# A nanobody against a Bacteroidota HPt domain-containing protein

The target was an HPt domain-containing protein from Bacteroidota: MNADGKMTYIDLTNLKAISRDDSARMHKYLVQFEHLIPERTHQLEKALTDQNRLRIRQILHKMSPQLQFFGIQNIMVTVQRLEFEYETMSLLELEQLVNEIIVKLQGALFEVSEYIRLHFK

The starting nanobody, numbered sequentially along its chain, was: AVQLQASGGGFVQPGGSLRLSCAASGFTFSSYSLGWFRQAPGKEREFVSAITSRGGSTYYADSVKGRFTISRDNSKNTVYLQMNSLRAEDTATYYCAARGADDATGRYKAYWGQGTQVTVSS

The predicted pose of the binder on its target:
Amino acid sequence: MNADGKMTYIDLTNLKAISRDDSARMHKYLVQFEHLIPERTHQLEKALTDQNRLRIRQILHKMSPQLQFFGIQNIMVTVQRLEFEYETMSLLELEQLVNEIIVKLQGALFEVSEYIRLHFK
Amino acid sequence: AVQLQASGGGFVQPGGSLRLSCAASGFTFSSYSLGWFRQAPGKEREFVSAITSRGGSTYYADSVKGRFTISRDNSKNTVYLQMNSLRAEDTATYYCAARGADDATGRYKAYWGQGTQVTVSS
Repeated sequence: MNADGKMTYIDLTNLKAISRDDSARMHKYLVQFEHLIPERTHQLEKALTDQNRLRIRQILHKMSPQLQFFGIQNIMVTVQRLEFEYETMSLLELEQLVNEIIVKLQGALFEVSEYIRLHFK
Repeated sequence: AVQLQASGGGFVQPGGSLRLSCAASGFTFSSYSLGWFRQAPGKEREFVSAITSRGGSTYYADSVKGRFTISRDNSKNTVYLQMNSLRAEDTATYYCAARGADDATGRYKAYWGQGTQVTVSS
């Protein structure tokens, strides 16, 4: 049913190019994504509940290279805005943008796990 | 074989409620995260809600937060989506999905159900 180029949240174009179609390298990076993102989502959720703006920025800063690497680029405008504006942003807007990021990460996780199931043993 | 069977869709007027169910088999249900996605004609499939394998964390798209509630019953291998205050823009095919690590290999996999239609119209 789903074609690789029709995923909503993740775009594997960059990862395929960097991997030079090496299937084992692709698989390794996708598995690393799956391992990392649930923990980062939990950390963001807790930091938001604690209203710890510096911690939110720290988590997002650490994630940014992975997010760019895996093609969740419709997310990067939001991440960059939070990295620059986290101290001055209203609490309501902070909460909305962090939730937007979490939702996109959750969608990407389901898509990555489906891609792994369909394309790797 | 893994199966995810979604049901409970239907025709409802704006402001109404529906409860979707998704019965699962073929994997250790309690160890998987469950999610709901939806797709309207001509649009991409979008995330609606998810609940983690431990039943602790729930996540909601902003468009449904406060109106929809995800829950799971591990004894029945079933995930639910309670949809209240329905709006025309909620009209879509709703798909359940399961994501978890295979017990034998430790590799993550995701599976999708066939979907159930929800139509909200006056």

All structures and binding effects described here were computed rather than measured.

## CDR3 and its neighbouring loops

For the first candidate, Arg99→Asp + Ala110→Leu in CDR3, predicted binding deteriorated sharply. Arg99 had lain against the target's Leu109, Phe110 and Ser113, hydrogen-bonding to Ser113 and the Leu109 backbone. Ala110 had used its own backbone to bond with target Ser113 and Arg117. No reliable binding geometry emerged, and the effects of charge reversal and added bulk could not be separated.

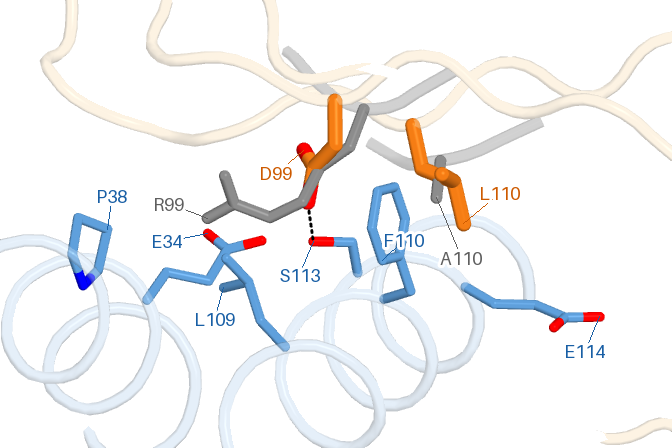
Arg99→Asp + Ala110→Leu near target Leu109, Phe110 and Ser113, with old side chains gray, new ones orange and target residues blue. Throughout, dashed lines are the polar contacts of just the one model drawn; a bond that most other predictions lack is treated as absent in the text.

With Ser33→Asn in CDR1, binding was expected to fall far below that of the parent sequence, the best design so far. Serine had only grazed target Phe110, and so light a contact did not explain why the candidate could not be placed with confidence.

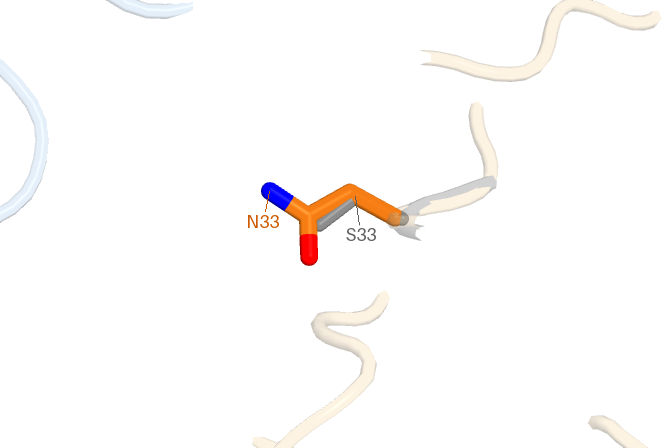
Ser33→Asn, overlaid on the parent's pose.

The swap Arg99→His was predicted to worsen binding greatly, and left the binding geometry uncertain. Histidine, shorter than arginine and mostly neutral, probably could not reproduce the hydrogen bonds to target Leu109 and Ser113.

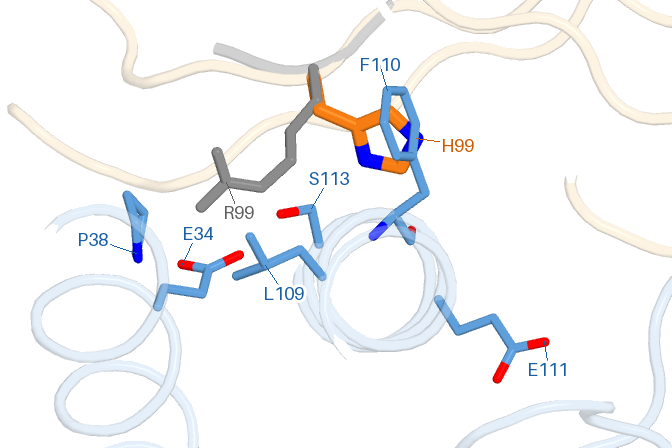
Arg99→His on the parent's pose, beside target Leu109, Phe110 and Ser113.

Ala110→Gln appeared highly detrimental to modelled binding. Alanine had sat against target Ser113 and Glu114, close enough for the two backbones to share a hydrogen bond. The candidate gave no dependable complex, perhaps because a longer side chain prevented that approach.

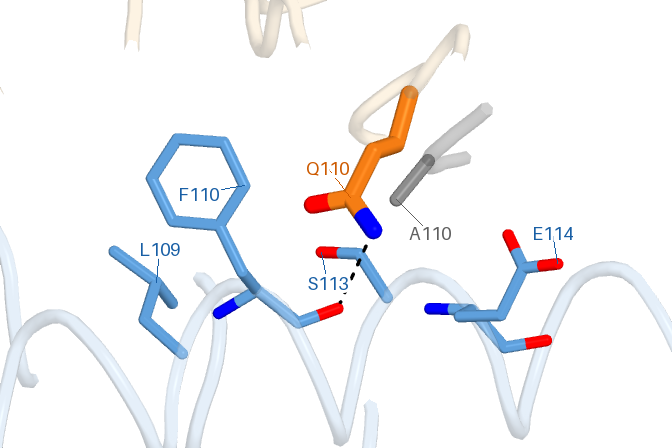
Ala110→Gln beside target Phe110, Ser113 and Glu114.

For Ala50→Ser in CDR2, the predicted outcome was a large loss of affinity. Alanine had brushed target Gln106 and Phe110, whereas the serine candidate found no convincing fit. Burying a hydroxyl may have been costly, although such faint contacts offered little evidence.

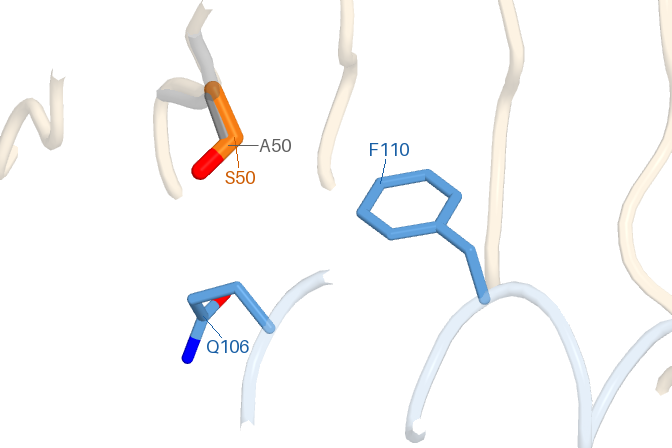
Ala50→Ser on the parent's pose, near target Gln106 and Phe110.

## The target's C-terminal end and the outlying loop positions

For Arg107→Gln + Lys109→Ser in CDR3, predicted binding improved. Arg107 had touched target His27 and Lys121 and bonded to the Lys121 backbone; glutamine instead met target Ile116 and bonded to the Phe120 backbone. Ser109 kept lysine's contact with target Arg117. Removing positive charges beside this basic patch plausibly eased repulsion, though neither swap could be credited alone. The candidate became the parent sequence.

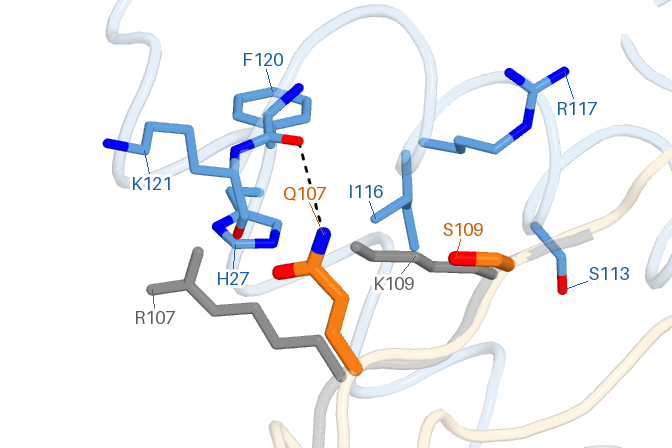
Arg107→Gln + Lys109→Ser among target His27, Ile116, Arg117, Phe120 and Lys121.

Once Asp103→Glu was added in CDR3, binding was expected to increase over the parent sequence. Neither acidic side chain held a lasting contact with the target, and the binder's Trp112 lost its hydrogen bond to target Glu114, so the contacts did not explain the gain. The swap was carried forward.

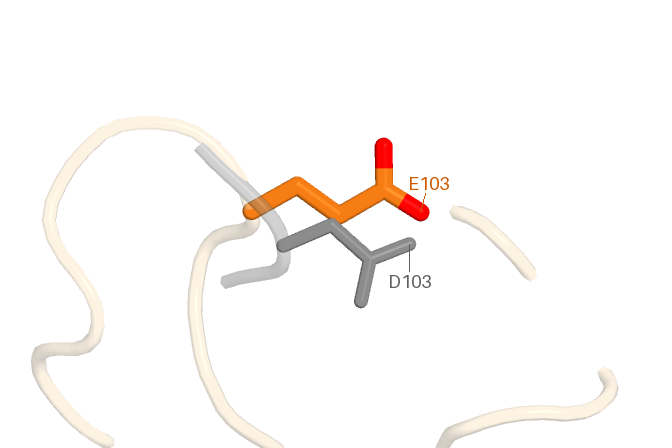
Asp103→Glu, with no target residue close enough to draw.

The swap Ser53→Ala in CDR2 left predicted binding about where it was. Neither residue engaged the target consistently, which suggested that the hydroxyl contributed little. The parent sequence kept its serine.

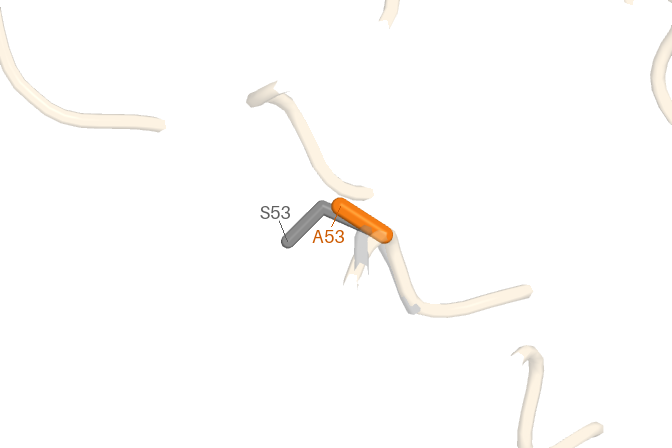
Ser53→Ala, with no target residue close enough to draw.

## CDR3 beside target Glu34 and Phe110

Arg99→His + Tyr108→Glu appeared severely detrimental to computed binding. His99 still touched target Leu109 and Phe110 but no longer reached Ser113. Glu108 lay against target Glu34, as tyrosine had, but now brought like charges together. The binder's Gln107, Ser109 and Ala110 also lost contact with target Ile116, Arg117 and Phe110, respectively. Shorter reach and repulsion may both have loosened the loop; since His99 alone had already fared badly, the share due to Glu108 was unknown.

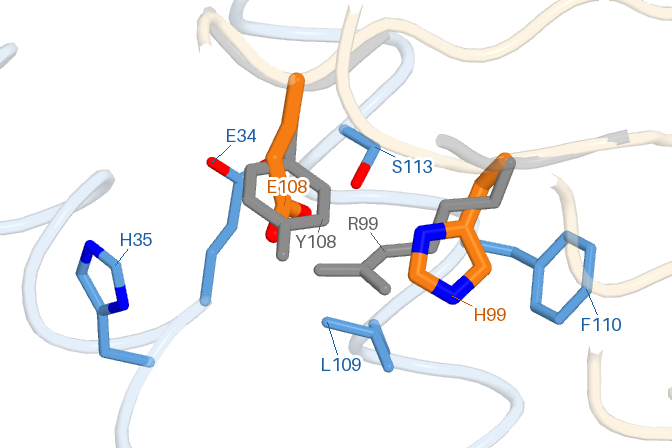
Arg99→His + Tyr108→Glu near target Glu34, His35, Leu109, Phe110 and Ser113.

## CDR2 beside target Glu45

For Tyr59→Arg, the prediction was a steep loss of affinity. Tyrosine had rested against target Thr41, Glu45, Ile102 and Gln106 and hydrogen-bonded to Glu45. Although arginine could in principle pair with that glutamate, no trustworthy complex resulted, suggesting that charge was no substitute for the ring's fit.

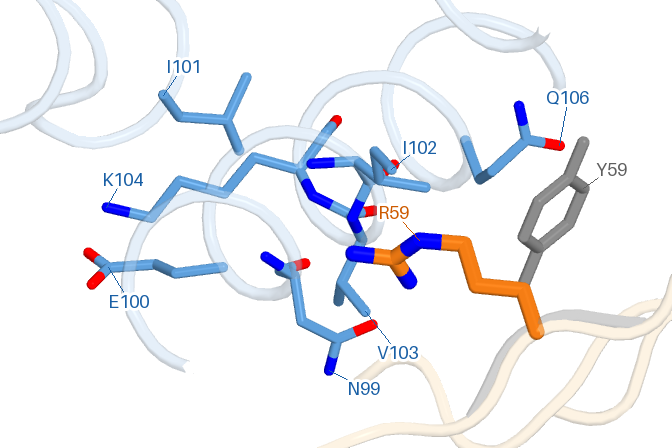
Tyr59→Arg on the parent's pose, with target Ile102, Val103 and Gln106.

For Tyr59→Ala, modelled binding also deteriorated sharply, and the binder's placement became uncertain. A methyl group could neither span the surface that tyrosine had covered nor bond to target Glu45. Both swaps thus pointed to a need for an aromatic ring with a polar tip.

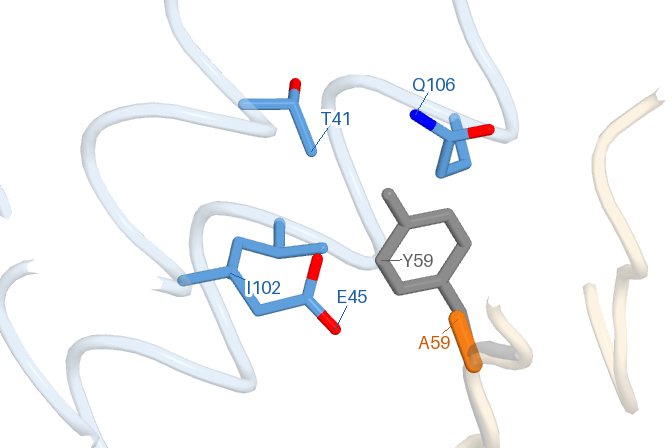
Tyr59→Ala on the parent's pose, with target Thr41, Glu45, Ile102 and Gln106.

## CDR3 along the target's C-terminal helix

With Gln107→Met, binding was expected to stay level with the parent sequence. Glutamine's contact with target Ile116 gave way to one between methionine and target Lys121, apparently an even trade between flexible side chains of similar size. The swap was not retained.

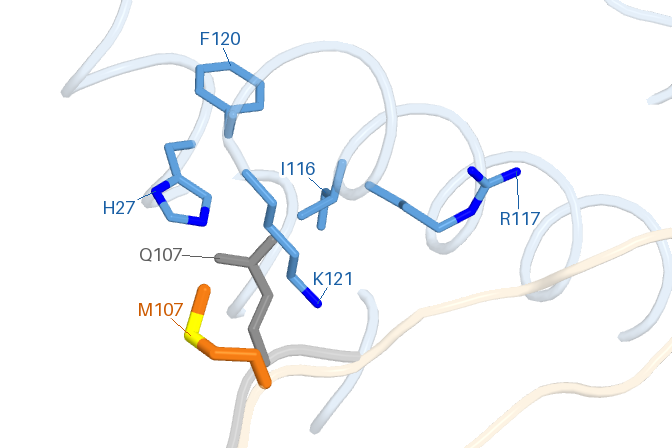
Gln107→Met near target His27, Ile116 and Lys121.

The swap Gln107→Trp was predicted to make binding far worse. Where glutamine had leaned on target Ile116, the broad, rigid indole may have been too hard to accommodate, but the model was too uncertain to show its contacts.

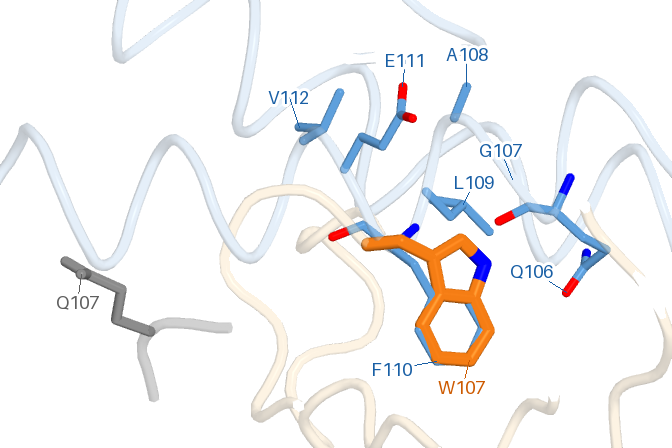
Gln107→Trp on the parent's pose, with the target stretch from Gln106 to Val112.

Ala110→Lys appeared strongly detrimental to predicted binding. Alanine had nestled against target Phe110, Ser113 and Glu114, with its backbone bonded to Arg117. Despite the nearby acid, lysine yielded no credible arrangement. As with glutamine here, lack of room was a likely cause.

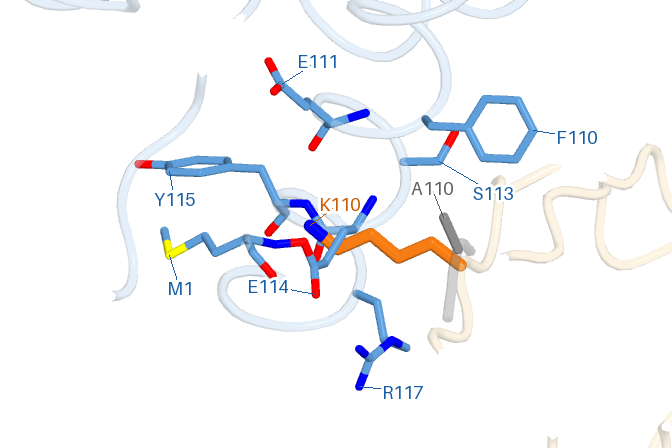
Ala110→Lys on the parent's pose, beside target Phe110, Ser113, Glu114 and Arg117.

For Gln107→Arg + Ser109→His, the computed outcome was essentially unchanged affinity. Arg107 recovered its original contacts with target His27 and Lys121, His109 lay against target Arg117, and Ala110 regained its backbone bond to target Ser113. Arginine's acceptable return hinted that the earlier paired gain owed more to removing Lys109, though no candidate isolated that swap. The parent sequence stood.

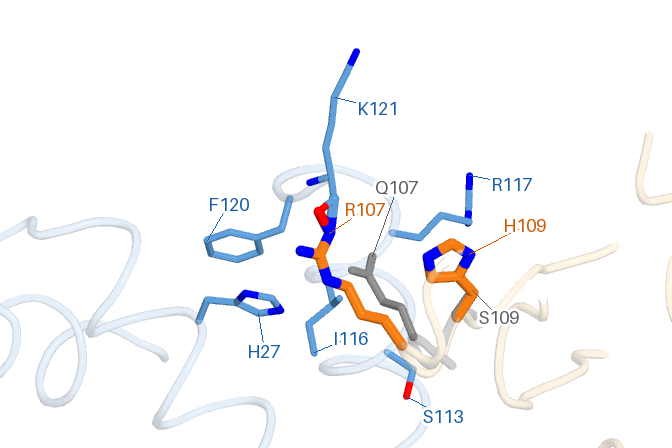
Gln107→Arg + Ser109→His near target His27, Ile116, Arg117 and Lys121.

## The margins of CDR3 and CDR1

For Ala101→Lys in CDR3, predicted binding improved. Neither residue made a persistent target contact, but several interactions changed elsewhere. Arg99 gained a salt bridge with target Glu34, Gln107 bonded to the backbone of target Lys121, and the backbone of framework Arg45 bonded to target Asn2, while Ala110 lost touch with target Phe110. The benefit therefore seemed indirect, perhaps arising from a shift in the loop. Lys101 joined the parent sequence.

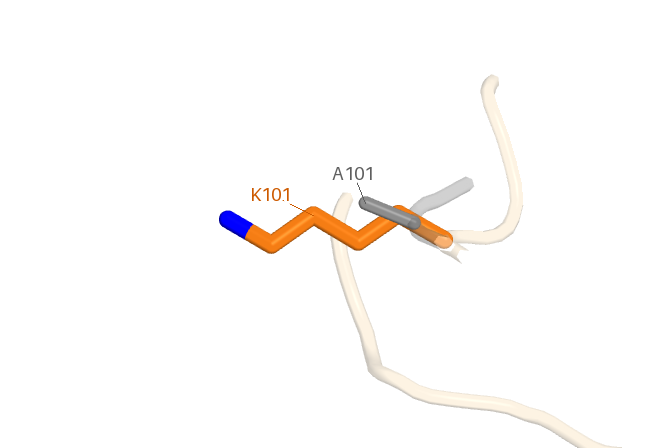
Ala101→Lys, with no target residue close enough to draw.

With Ser33→Tyr, binding was expected to remain about equal to that of the parent sequence. Serine had skimmed target Phe110, and tyrosine only skimmed Phe110 and Gln106, while Arg99 lost its hydrogen bonds to target Leu109 and Ser113. Tolerance of this large ring argued against size as the reason for asparagine's earlier result. The swap was not kept.

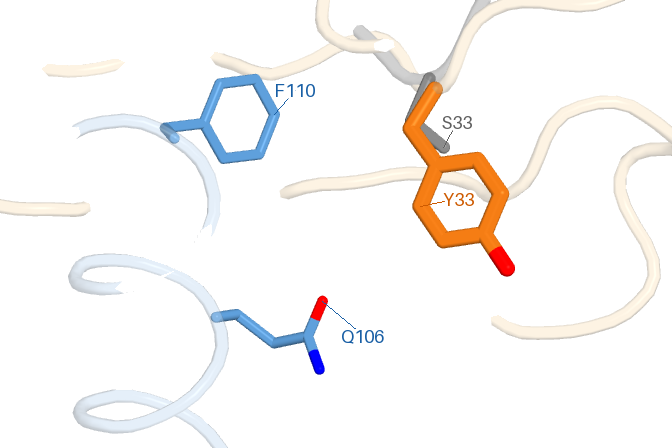
Ser33→Tyr beside target Gln106 and Phe110.

## The interface as a whole

The best design carried Ala101→Lys + Asp103→Glu + Arg107→Gln + Lys109→Ser. It was predicted to bind far better than the starting nanobody, and its interface was modelled with confidence.

Its sequence was: AVQLQASGGGFVQPGGSLRLSCAASGFTFSSYSLGWFRQAPGKEREFVSAITSRGGSTYYADSVKGRFTISRDNSKNTVYLQMNSLRAEDTATYYCAARGKDEATGQYSAYWGQGTQVTVSS

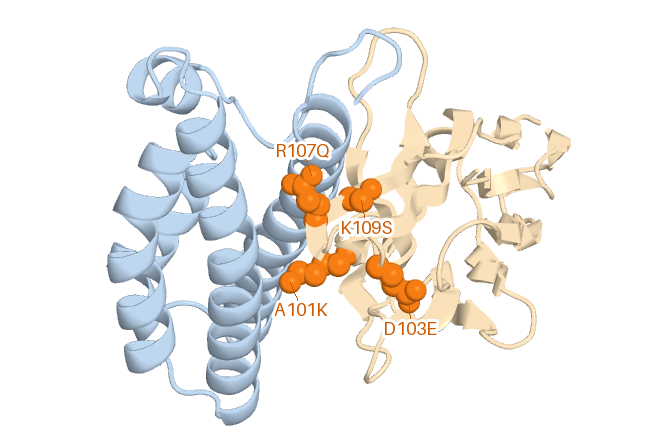
The final complex, with the target pale blue, the binder pale orange and the side chains that differ from the start as orange spheres.

The predictions favored a binder that covered the target's helices with both framework and loops. Framework Phe37 and Trp112 joined Ala97 around target Phe110, Phe47 lay against target Tyr9, Val103 and Gln106, and Arg45 held the target's N-terminus, although none of these positions was varied.

Among the binder positions tested, the clearest preferences were for tyrosine at 59, offering a ring and a hydrogen bond to target Glu45; arginine at 99, long enough to reach target Ser113 and Glu34; and alanine at both 50 and 110. Position 107 accepted flexible glutamine or methionine, or arginine alongside His109. The best-ranked designs had a largely uncharged residue at 109 beside target Arg117, tyrosine at 108 beside target Glu34, and Lys101 and Glu103, which helped without steady contacts of their own. The predictions disfavored bulk at 110, tryptophan at 107, asparagine at 33, serine at 50, the tested replacements of Tyr59 and Arg99 and, more tentatively, like charges facing target Glu34 or Arg117.